# Mutating a minibinder against ribonuclease H

The target is ribonuclease H from Candidatus Woesebacteria.

Target sequence: MPHYSVLEVFTDGGSRGNPGPGASSFIAYKDNSKLYEHSYFLKNTTNNIAEYFALLMAVYWLTKNVDLKNISKCTFHLDSELVVKQMTGEYKIKNQKLKEIAIEIKKLLPLFGDNYNFVHINREKNVEADLLVNKEIDENI

Starting binder: QLTINQEFALVPLRAVHGIRKKYFKRMKELKAEGSPEAKKEYAEIEKELDEMKEMRSGILSTLGLPDSYEMPN

Folding the sequences together gives this model.
């Protein structure tokens, strides 16, 4: 039976203050089942840096733990319009720190072939990833 | 051998290394130029590096590394 799987990935990052204590999180679903979730504490960060690290961590984990040849589509869902538009090339990345993180992401994306995209979603559709961020921050401050 | 949290810490550490490497190179160029505009940019880079200091320290701590650690090229 020929089939390919679909990945839905939700990322979030945030900080308390700009800069301040923050965290990055992602949740990966494969064919509507939760595959993995993770969060990481960033002792002092900005919202945009944390959001970019969340995407980088998600992309990295997938390249190490999923056979991407069997994936027909991987959709990255972000509630950051800025990050989505910067990753699609609609906006230029002028901030040097964000540009360097984006470079690391872009080194890994060819492993997905053409089978990925980035989608901006409303915050209310990203509640699980947001809860992971807040829990991670609360546990570390 | 590494915990999962240590594996994920290597990811932001590599990005932070790239940022620092480019900033240090730019600071050398700006010091050699020495114009008022170059001095302003140099100070801005110092501020950016200072703002990353605690984040970098936290990442290094996850890896069991001291703040003095410098990633090899």

All structures and outcomes here are computed predictions, untested by experiment.

## Ile19→Val and Glu51→Val

True or false: against the starting binder, our first baseline, Ile19→Val with Glu51→Val changes binding very little? False; predicted binding deteriorates sharply.

In binder helix 1, Val19 keeps isoleucine's contacts with target Lys97 and Glu100. In helix 2, Val51 meets target Pro19 but gives up a salt bridge to Lys97, while binder Met55 loses target Ile49. Either mutation could be responsible, and both are dropped.

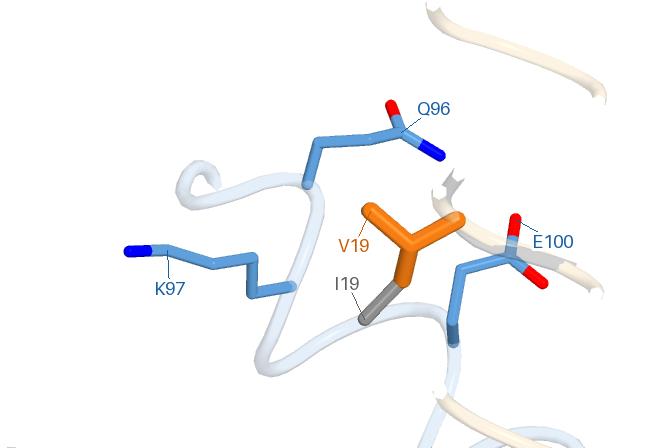
Ile19→Val, with the old side chain gray, the new one orange, and target Gln96, Lys97 and Glu100 blue. The close-ups each come from a single predicted structure, whose polar contacts are dashed; only those that persist from model to model count as bonds in the text.

## Asn5→Val

Is binding enhanced by the Asn5→Val variant? No, it is predicted to be greatly diminished.

Asn5, in binder helix 1, rests against target Tyr40, which valine hardly reaches. A short, branched, nonpolar side chain may suit this spot poorly.

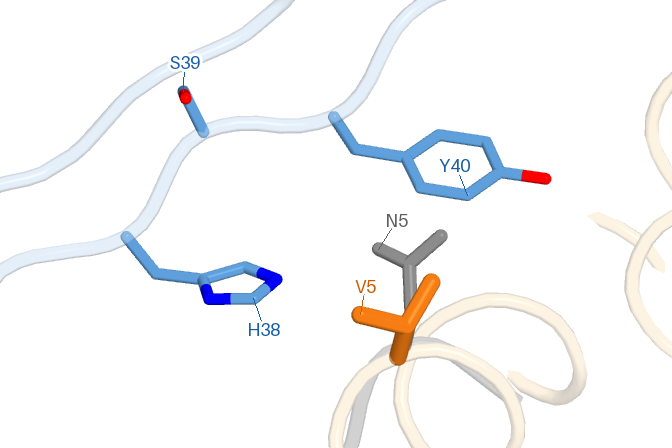
Asn5→Val beside target His38, Ser39 and Tyr40.

## Tyr23→His

Does Tyr23→His enhance binding? No, it greatly reduces predicted binding.

Tyr23 of binder helix 1 lies against target Gln96. The variant cannot be placed reliably on the target, so it is only an inference that histidine's smaller, more polar ring packs less well.

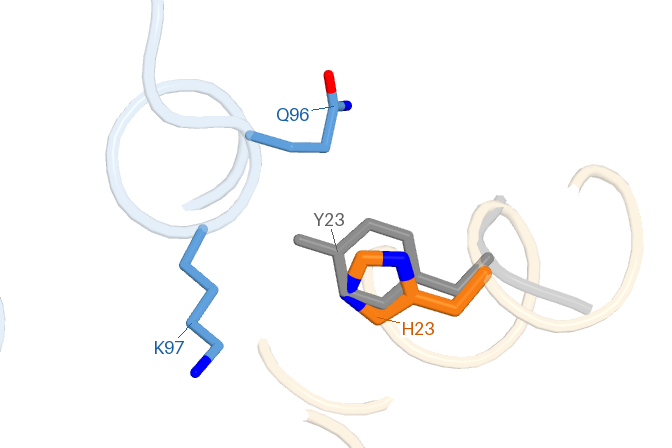
Tyr23→His near target Gln96 and Lys97.

## Asn5→Glu and Ile59→Met

Is Asn5→Glu with Ile59→Met bad news for binding? No, predicted binding rises, and this variant becomes the baseline.

Binder Glu5 stays against target Tyr40. In helix 2, where Ile59 only grazed that tyrosine, Met59 reaches target Phe53. Binder Glu7 also gains a hydrogen bond to target Tyr60. Methionine's longer, flexible chain plausibly extends the hydrophobic contact, though the two mutations' effects cannot be separated.

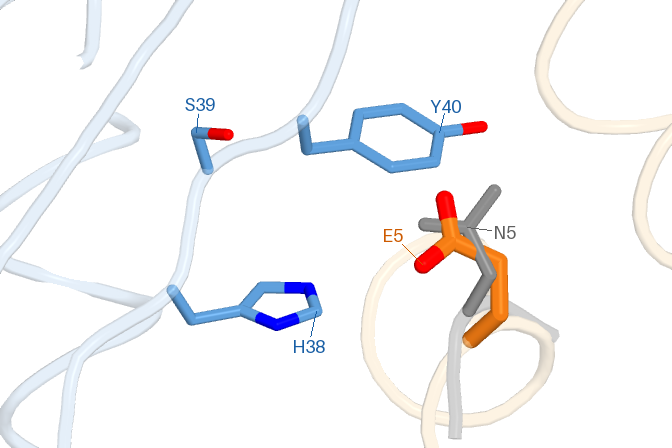
Asn5→Glu beside target His38, Ser39 and Tyr40.

## Gly18→Asp and Glu54→Ser

Should you worry about Gly18→Asp with Glu54→Ser? Yes, binding is predicted to worsen.

Replacing glycine in binder helix 1 puts a negative charge near target Glu100 and Glu104, which probably repel it. In helix 2, the short Ser54 loses glutamate's packing against target Asn44. The hydrogen bond from binder Glu7 to target Tyr60 also disappears. Neither mutation is kept.

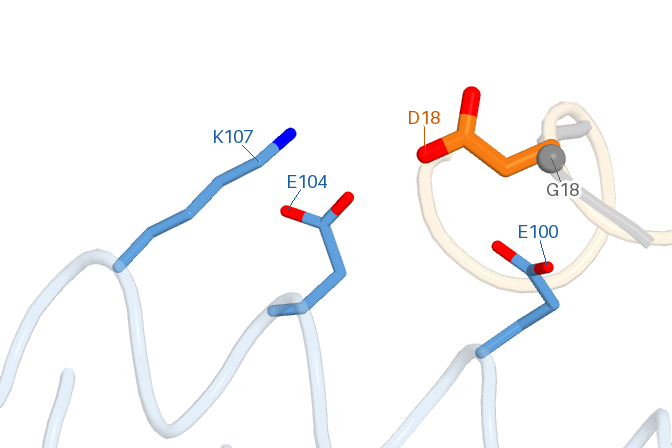
Gly18→Asp near target Glu100, Glu104 and Lys107.

## Ile19→Tyr and Met55→Arg

True or false: Ile19→Tyr with Met55→Arg leaves binding close to the baseline? False; predicted binding deteriorates severely.

In the baseline, binder Ile19 touches target Lys97 and Glu100, and Met55 of helix 2 nestles among target Leu42, Ile49 and Phe53. Burying arginine's charge in that hydrophobic patch could be costly, but the paired variant yields no trustworthy arrangement to confirm this.

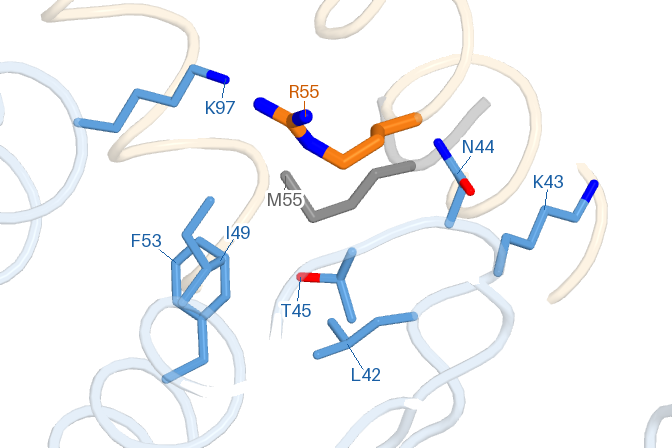
Met55→Arg, overlaid on the baseline's pose, with target Leu42, Ile49, Phe53 and their neighbours.

## Lys22→Ala and Tyr23→Phe

Is binding enhanced by Lys22→Ala with Tyr23→Phe? Yes, predicted binding is enhanced, and both mutations join the baseline.

Binder position 22 trades its salt bridge to target Glu100 for alanine's contact with Gln96. Phe23 keeps target Gln96 and adds Lys97, whose long hydrocarbon stem may suit a nonpolar ring. Elsewhere, binder Glu48 gains a backbone hydrogen bond to Lys97, and binder Glu54 meets target Lys43. The pair shares the credit.

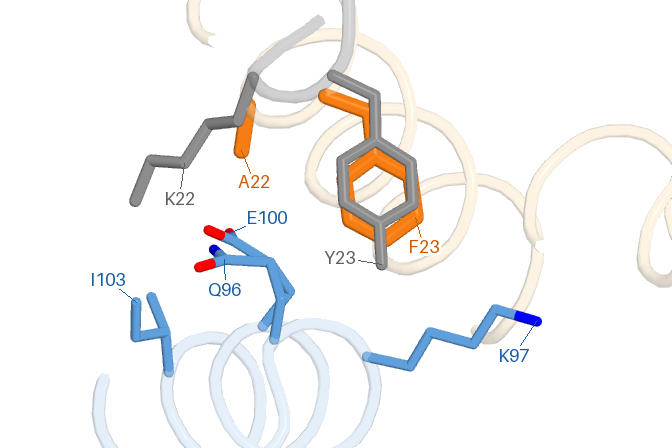
Lys22→Ala and Tyr23→Phe with target Gln96, Lys97, Glu100 and Ile103.

## Glu5→Asp and Met55→Leu

Does Glu5→Asp with Met55→Leu enhance binding? No, it reduces predicted binding, so the baseline stands.

Binder Asp5 loses target Tyr40 and merely brushes His38. Leu55 holds target Leu42 but lets go of Ile49 and Phe53, and binder Glu54 leaves target Asn44. Both mutations preserve chemical character while shortening the side chain, suggesting that reach matters at one or both sites.

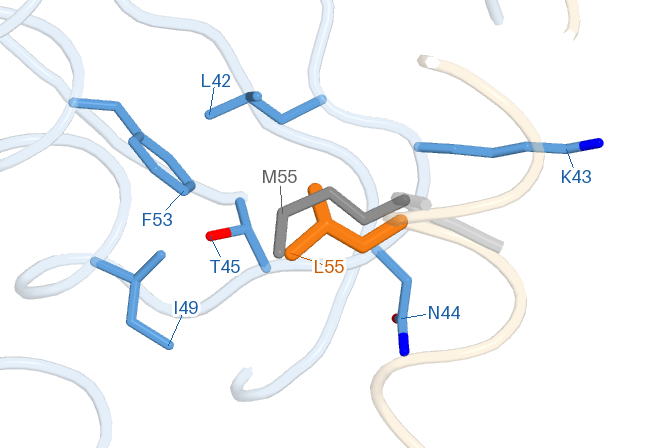
Met55→Leu with target Leu42, Asn44, Ile49, Phe53 and nearby residues.

## Glu48→Arg

Is Glu48→Arg bad news for binding? Yes, predicted binding suffers heavily.

Glu48, in binder helix 2, engages target Lys97 through packing, a salt bridge and a backbone hydrogen bond. Arginine would set positive charge against positive charge. Repulsion is a reasonable guess, although the variant's position on the target is uncertain.

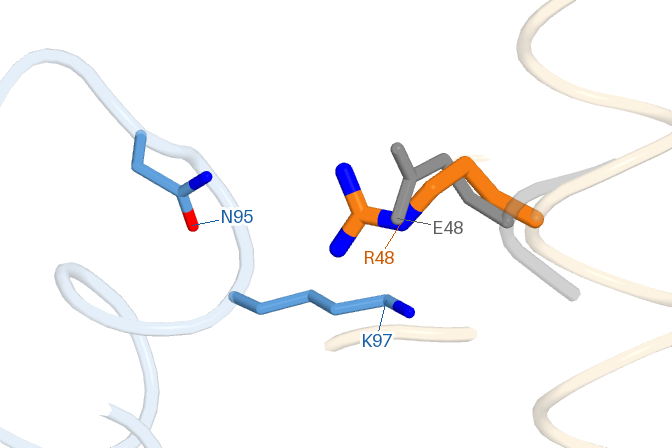
Glu48→Arg, overlaid on the baseline's pose, near target Asn95 and Lys97.

## Phe8→Ile and Thr62→Val

Is there reason to fear Phe8→Ile with Thr62→Val? Yes, binding is predicted to become much worse.

Phe8 of binder helix 1 fills a largely aromatic pocket of target Phe26, Tyr36, His38, Met57 and Trp61. Isoleucine loses Phe26 and Tyr36. In helix 2, Val62 sits more closely against target Tyr40 than threonine did, yet binder Ala15, Ala22 and Glu48 lose contacts. An underfilled pocket is a likely cause, though Val62 may contribute.

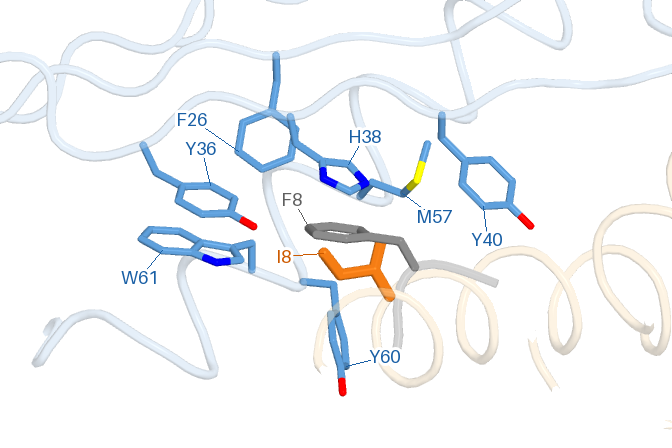
Phe8→Ile among target Phe26, Tyr36, His38, Tyr40, Met57, Tyr60 and Trp61.

## Ile19→Gln and Met59→Phe

True or false: Ile19→Gln with Met59→Phe hardly changes binding? False; predicted binding falls steeply.

Binder Gln19 retains isoleucine's partners and adds a hydrogen bond to the backbone of target Lys97. Phe59 spreads beyond target Phe53 onto Tyr40 and Leu42. However, binder Ala15 loses target Phe53, and binder Glu54 loses target Lys43. These contacts do not readily explain so large a drop.

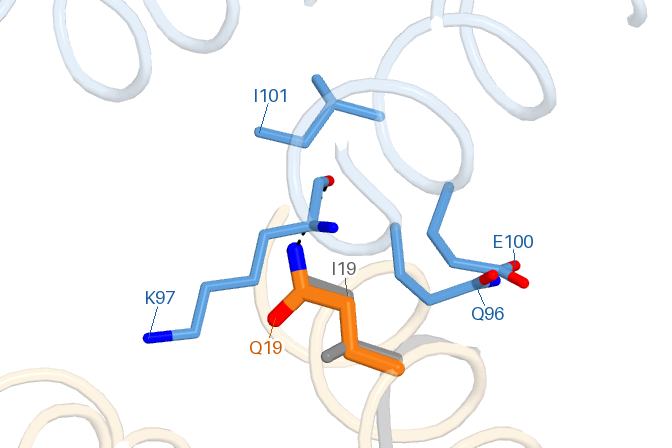
Ile19→Gln with target Gln96, Lys97, Glu100 and Ile101.

## Glu48→Gln

Is binding enhanced by Glu48→Gln? No, predicted binding is essentially unaltered, and the baseline keeps glutamate.

Binder Gln48 still leans on target Lys97, without the salt bridge or backbone hydrogen bond. Those bonds therefore seem dispensable, which suggests that arginine's trouble comes from its positive charge or bulk.

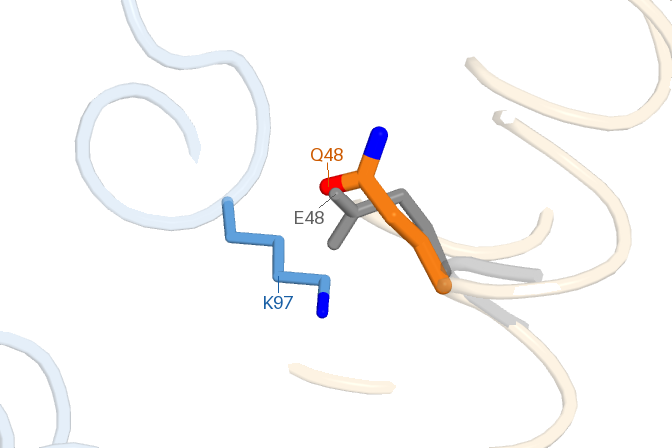
Glu48→Gln beside target Lys97.

## Ala9→Ile and Ile19→Phe

Does Ala9→Ile with Ile19→Phe strengthen binding? No, it weakens predicted binding.

Both mutations enlarge side chains on binder helix 1. Ile9 touches target Tyr40 as alanine did, while Phe19 adds target Gln96 to Lys97 and Glu100. Further contacts appear elsewhere, though binder Glu48 loses its backbone hydrogen bond. The contacts offer no clear cause, and neither mutation is retained.

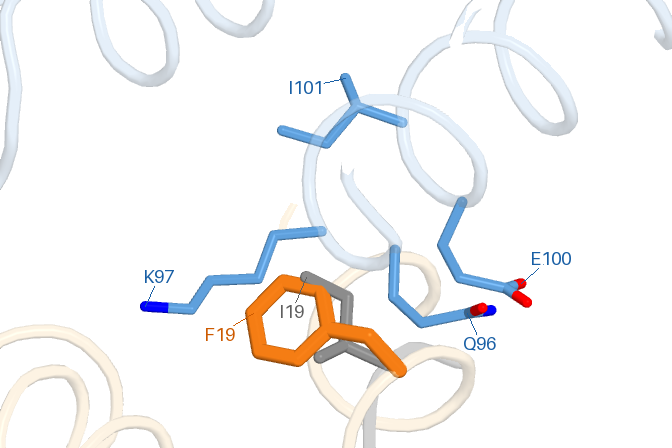
Ile19→Phe with target Gln96, Lys97, Glu100 and Ile101.

## Pro12→Met

Does Pro12→Met spell trouble for binding? No, predicted binding rises, making this the new baseline.

Binder Met12 keeps proline's contacts with target Phe53 and Met57 and extends to Tyr40. Nearby, binder Ile4 meets target Trp61, binder Glu5 hydrogen-bonds to target His38, and binder Phe8 exchanges target Tyr36 for Tyr40. Here a single mutation earns the credit. Methionine probably fills the hydrophobic surface better, and it may also steady helix 1 by supplying the backbone NH that proline lacks.

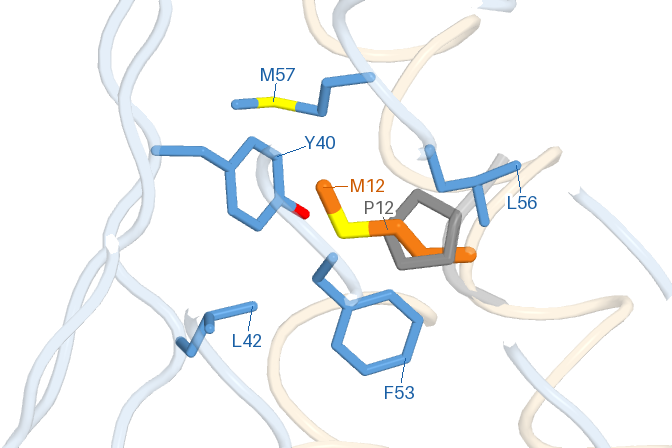
Pro12→Met with target Tyr40, Leu42, Phe53, Leu56 and Met57.

## Arg14→Lys and Ile19→Tyr

Should you worry that Arg14→Lys with Ile19→Tyr might wreck binding? No, the pair seems to leave predicted binding alone, and the baseline stays.

Binder Lys14 settles against target Glu104, which arginine only skimmed, and Tyr19 adds target Gln96. Binder Met52 gains contacts while Glu48 and Glu54 lose some. Tyrosine's acceptability here points toward Met55→Arg as the earlier problem, although the surrounding sequence has since changed.

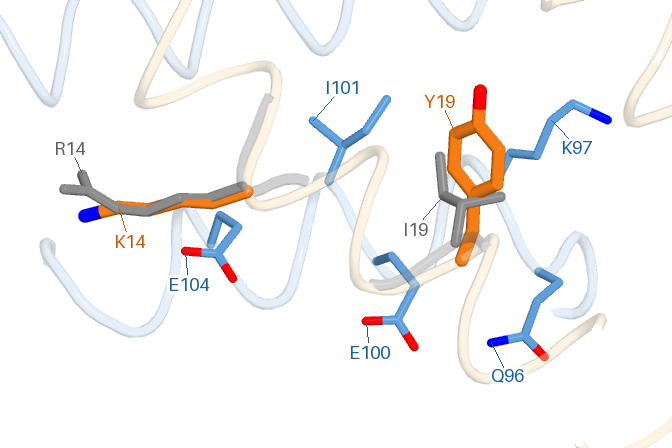
Ile19→Tyr and Arg14→Lys with target Gln96, Lys97, Glu100, Ile101 and Glu104.

## Ala15→Gly and Glu51→Asp

True or false: Ala15→Gly with Glu51→Asp changes binding very little? True, according to the prediction, and neither is carried forward.

Without alanine's methyl group, binder position 15 loses target Phe53 and Ile101. Asp51 preserves glutamate's contact with target Pro19 and its backbone hydrogen bond to Asn44. Binder Glu48 loosens from target Lys97, but binder Met12 and Arg14 gain packing with target Leu42 and Glu104, respectively, perhaps compensating.

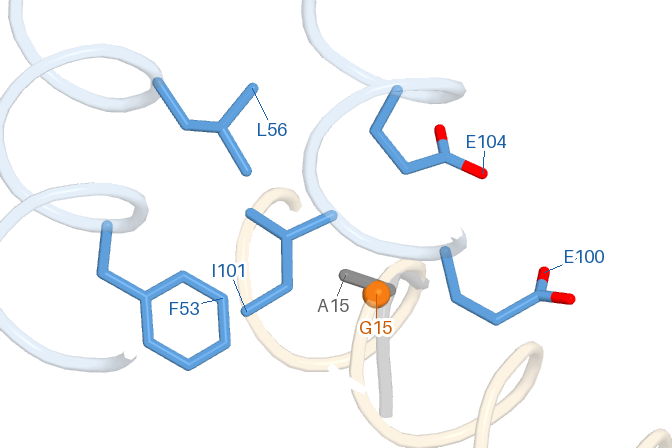
Ala15→Gly with target Phe53, Leu56, Glu100, Ile101 and Glu104.

## Arg14→Met and Glu48→Asp

Is binding enhanced by Arg14→Met with Glu48→Asp? No, predicted binding is about the same, so the baseline holds.

Binder Met14, like arginine, scarcely reaches target Glu104. Asp48 keeps the packing and salt bridge with target Lys97 but loses the backbone hydrogen bond. Position 14 appears to contribute little, and a shorter acid seems adequate at 48.

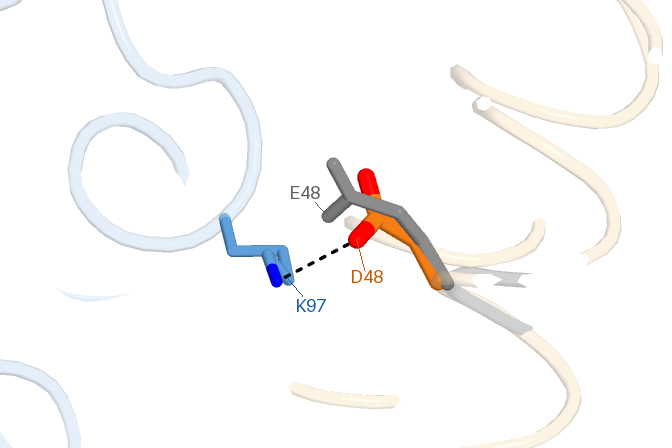
Glu48→Asp beside target Lys97.

## What this target wants from a binder

The best design overall carries Asn5→Glu, Pro12→Met, Lys22→Ala, Tyr23→Phe and Ile59→Met. It is predicted to bind far better than the starting binder, with a confidently modelled interface.

Final sequence: QLTIEQEFALVMLRAVHGIRKAFFKRMKELKAEGSPEAKKEYAEIEKELDEMKEMRSGMLSTLGLPDSYEMPN

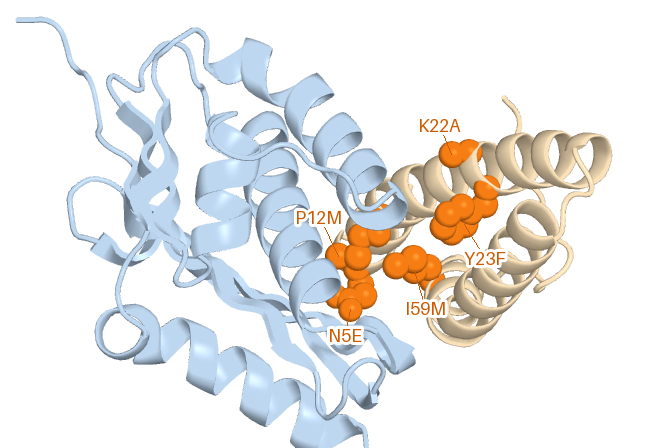
The final complex, with the target pale blue, the binder pale orange and the mutated side chains as orange spheres.

The predictions favor hydrophobic coverage of the target surface around Tyr40, Phe53, Met57 and Trp61. On the binder, that means an aromatic ring at position 8 and long, flexible methionines at 12, 55 and 59, supported by Ile4, Ala9, Val11 and Ala15. Of these, only Met12 has its benefit shown in isolation. Alongside them, binder Glu5 and Glu7 offer hydrogen bonds to target His38 and Tyr60.

Around target Gln96, Lys97 and Glu100, the predictions favor binder Ile19 and the pairing of a small Ala22 with an aromatic Phe23. Binder position 48 accepts an acid or a neutral amide, while Glu51 and Glu54 rest by target Asn44.

The predictions argue most directly against valine at binder position 5, histidine at 23 and arginine at 48. Paired mutations also caution against an acid at 18, a smaller side chain at 8, and a charged or shorter one at 55. Extra contacts alone do not guarantee better predicted binding.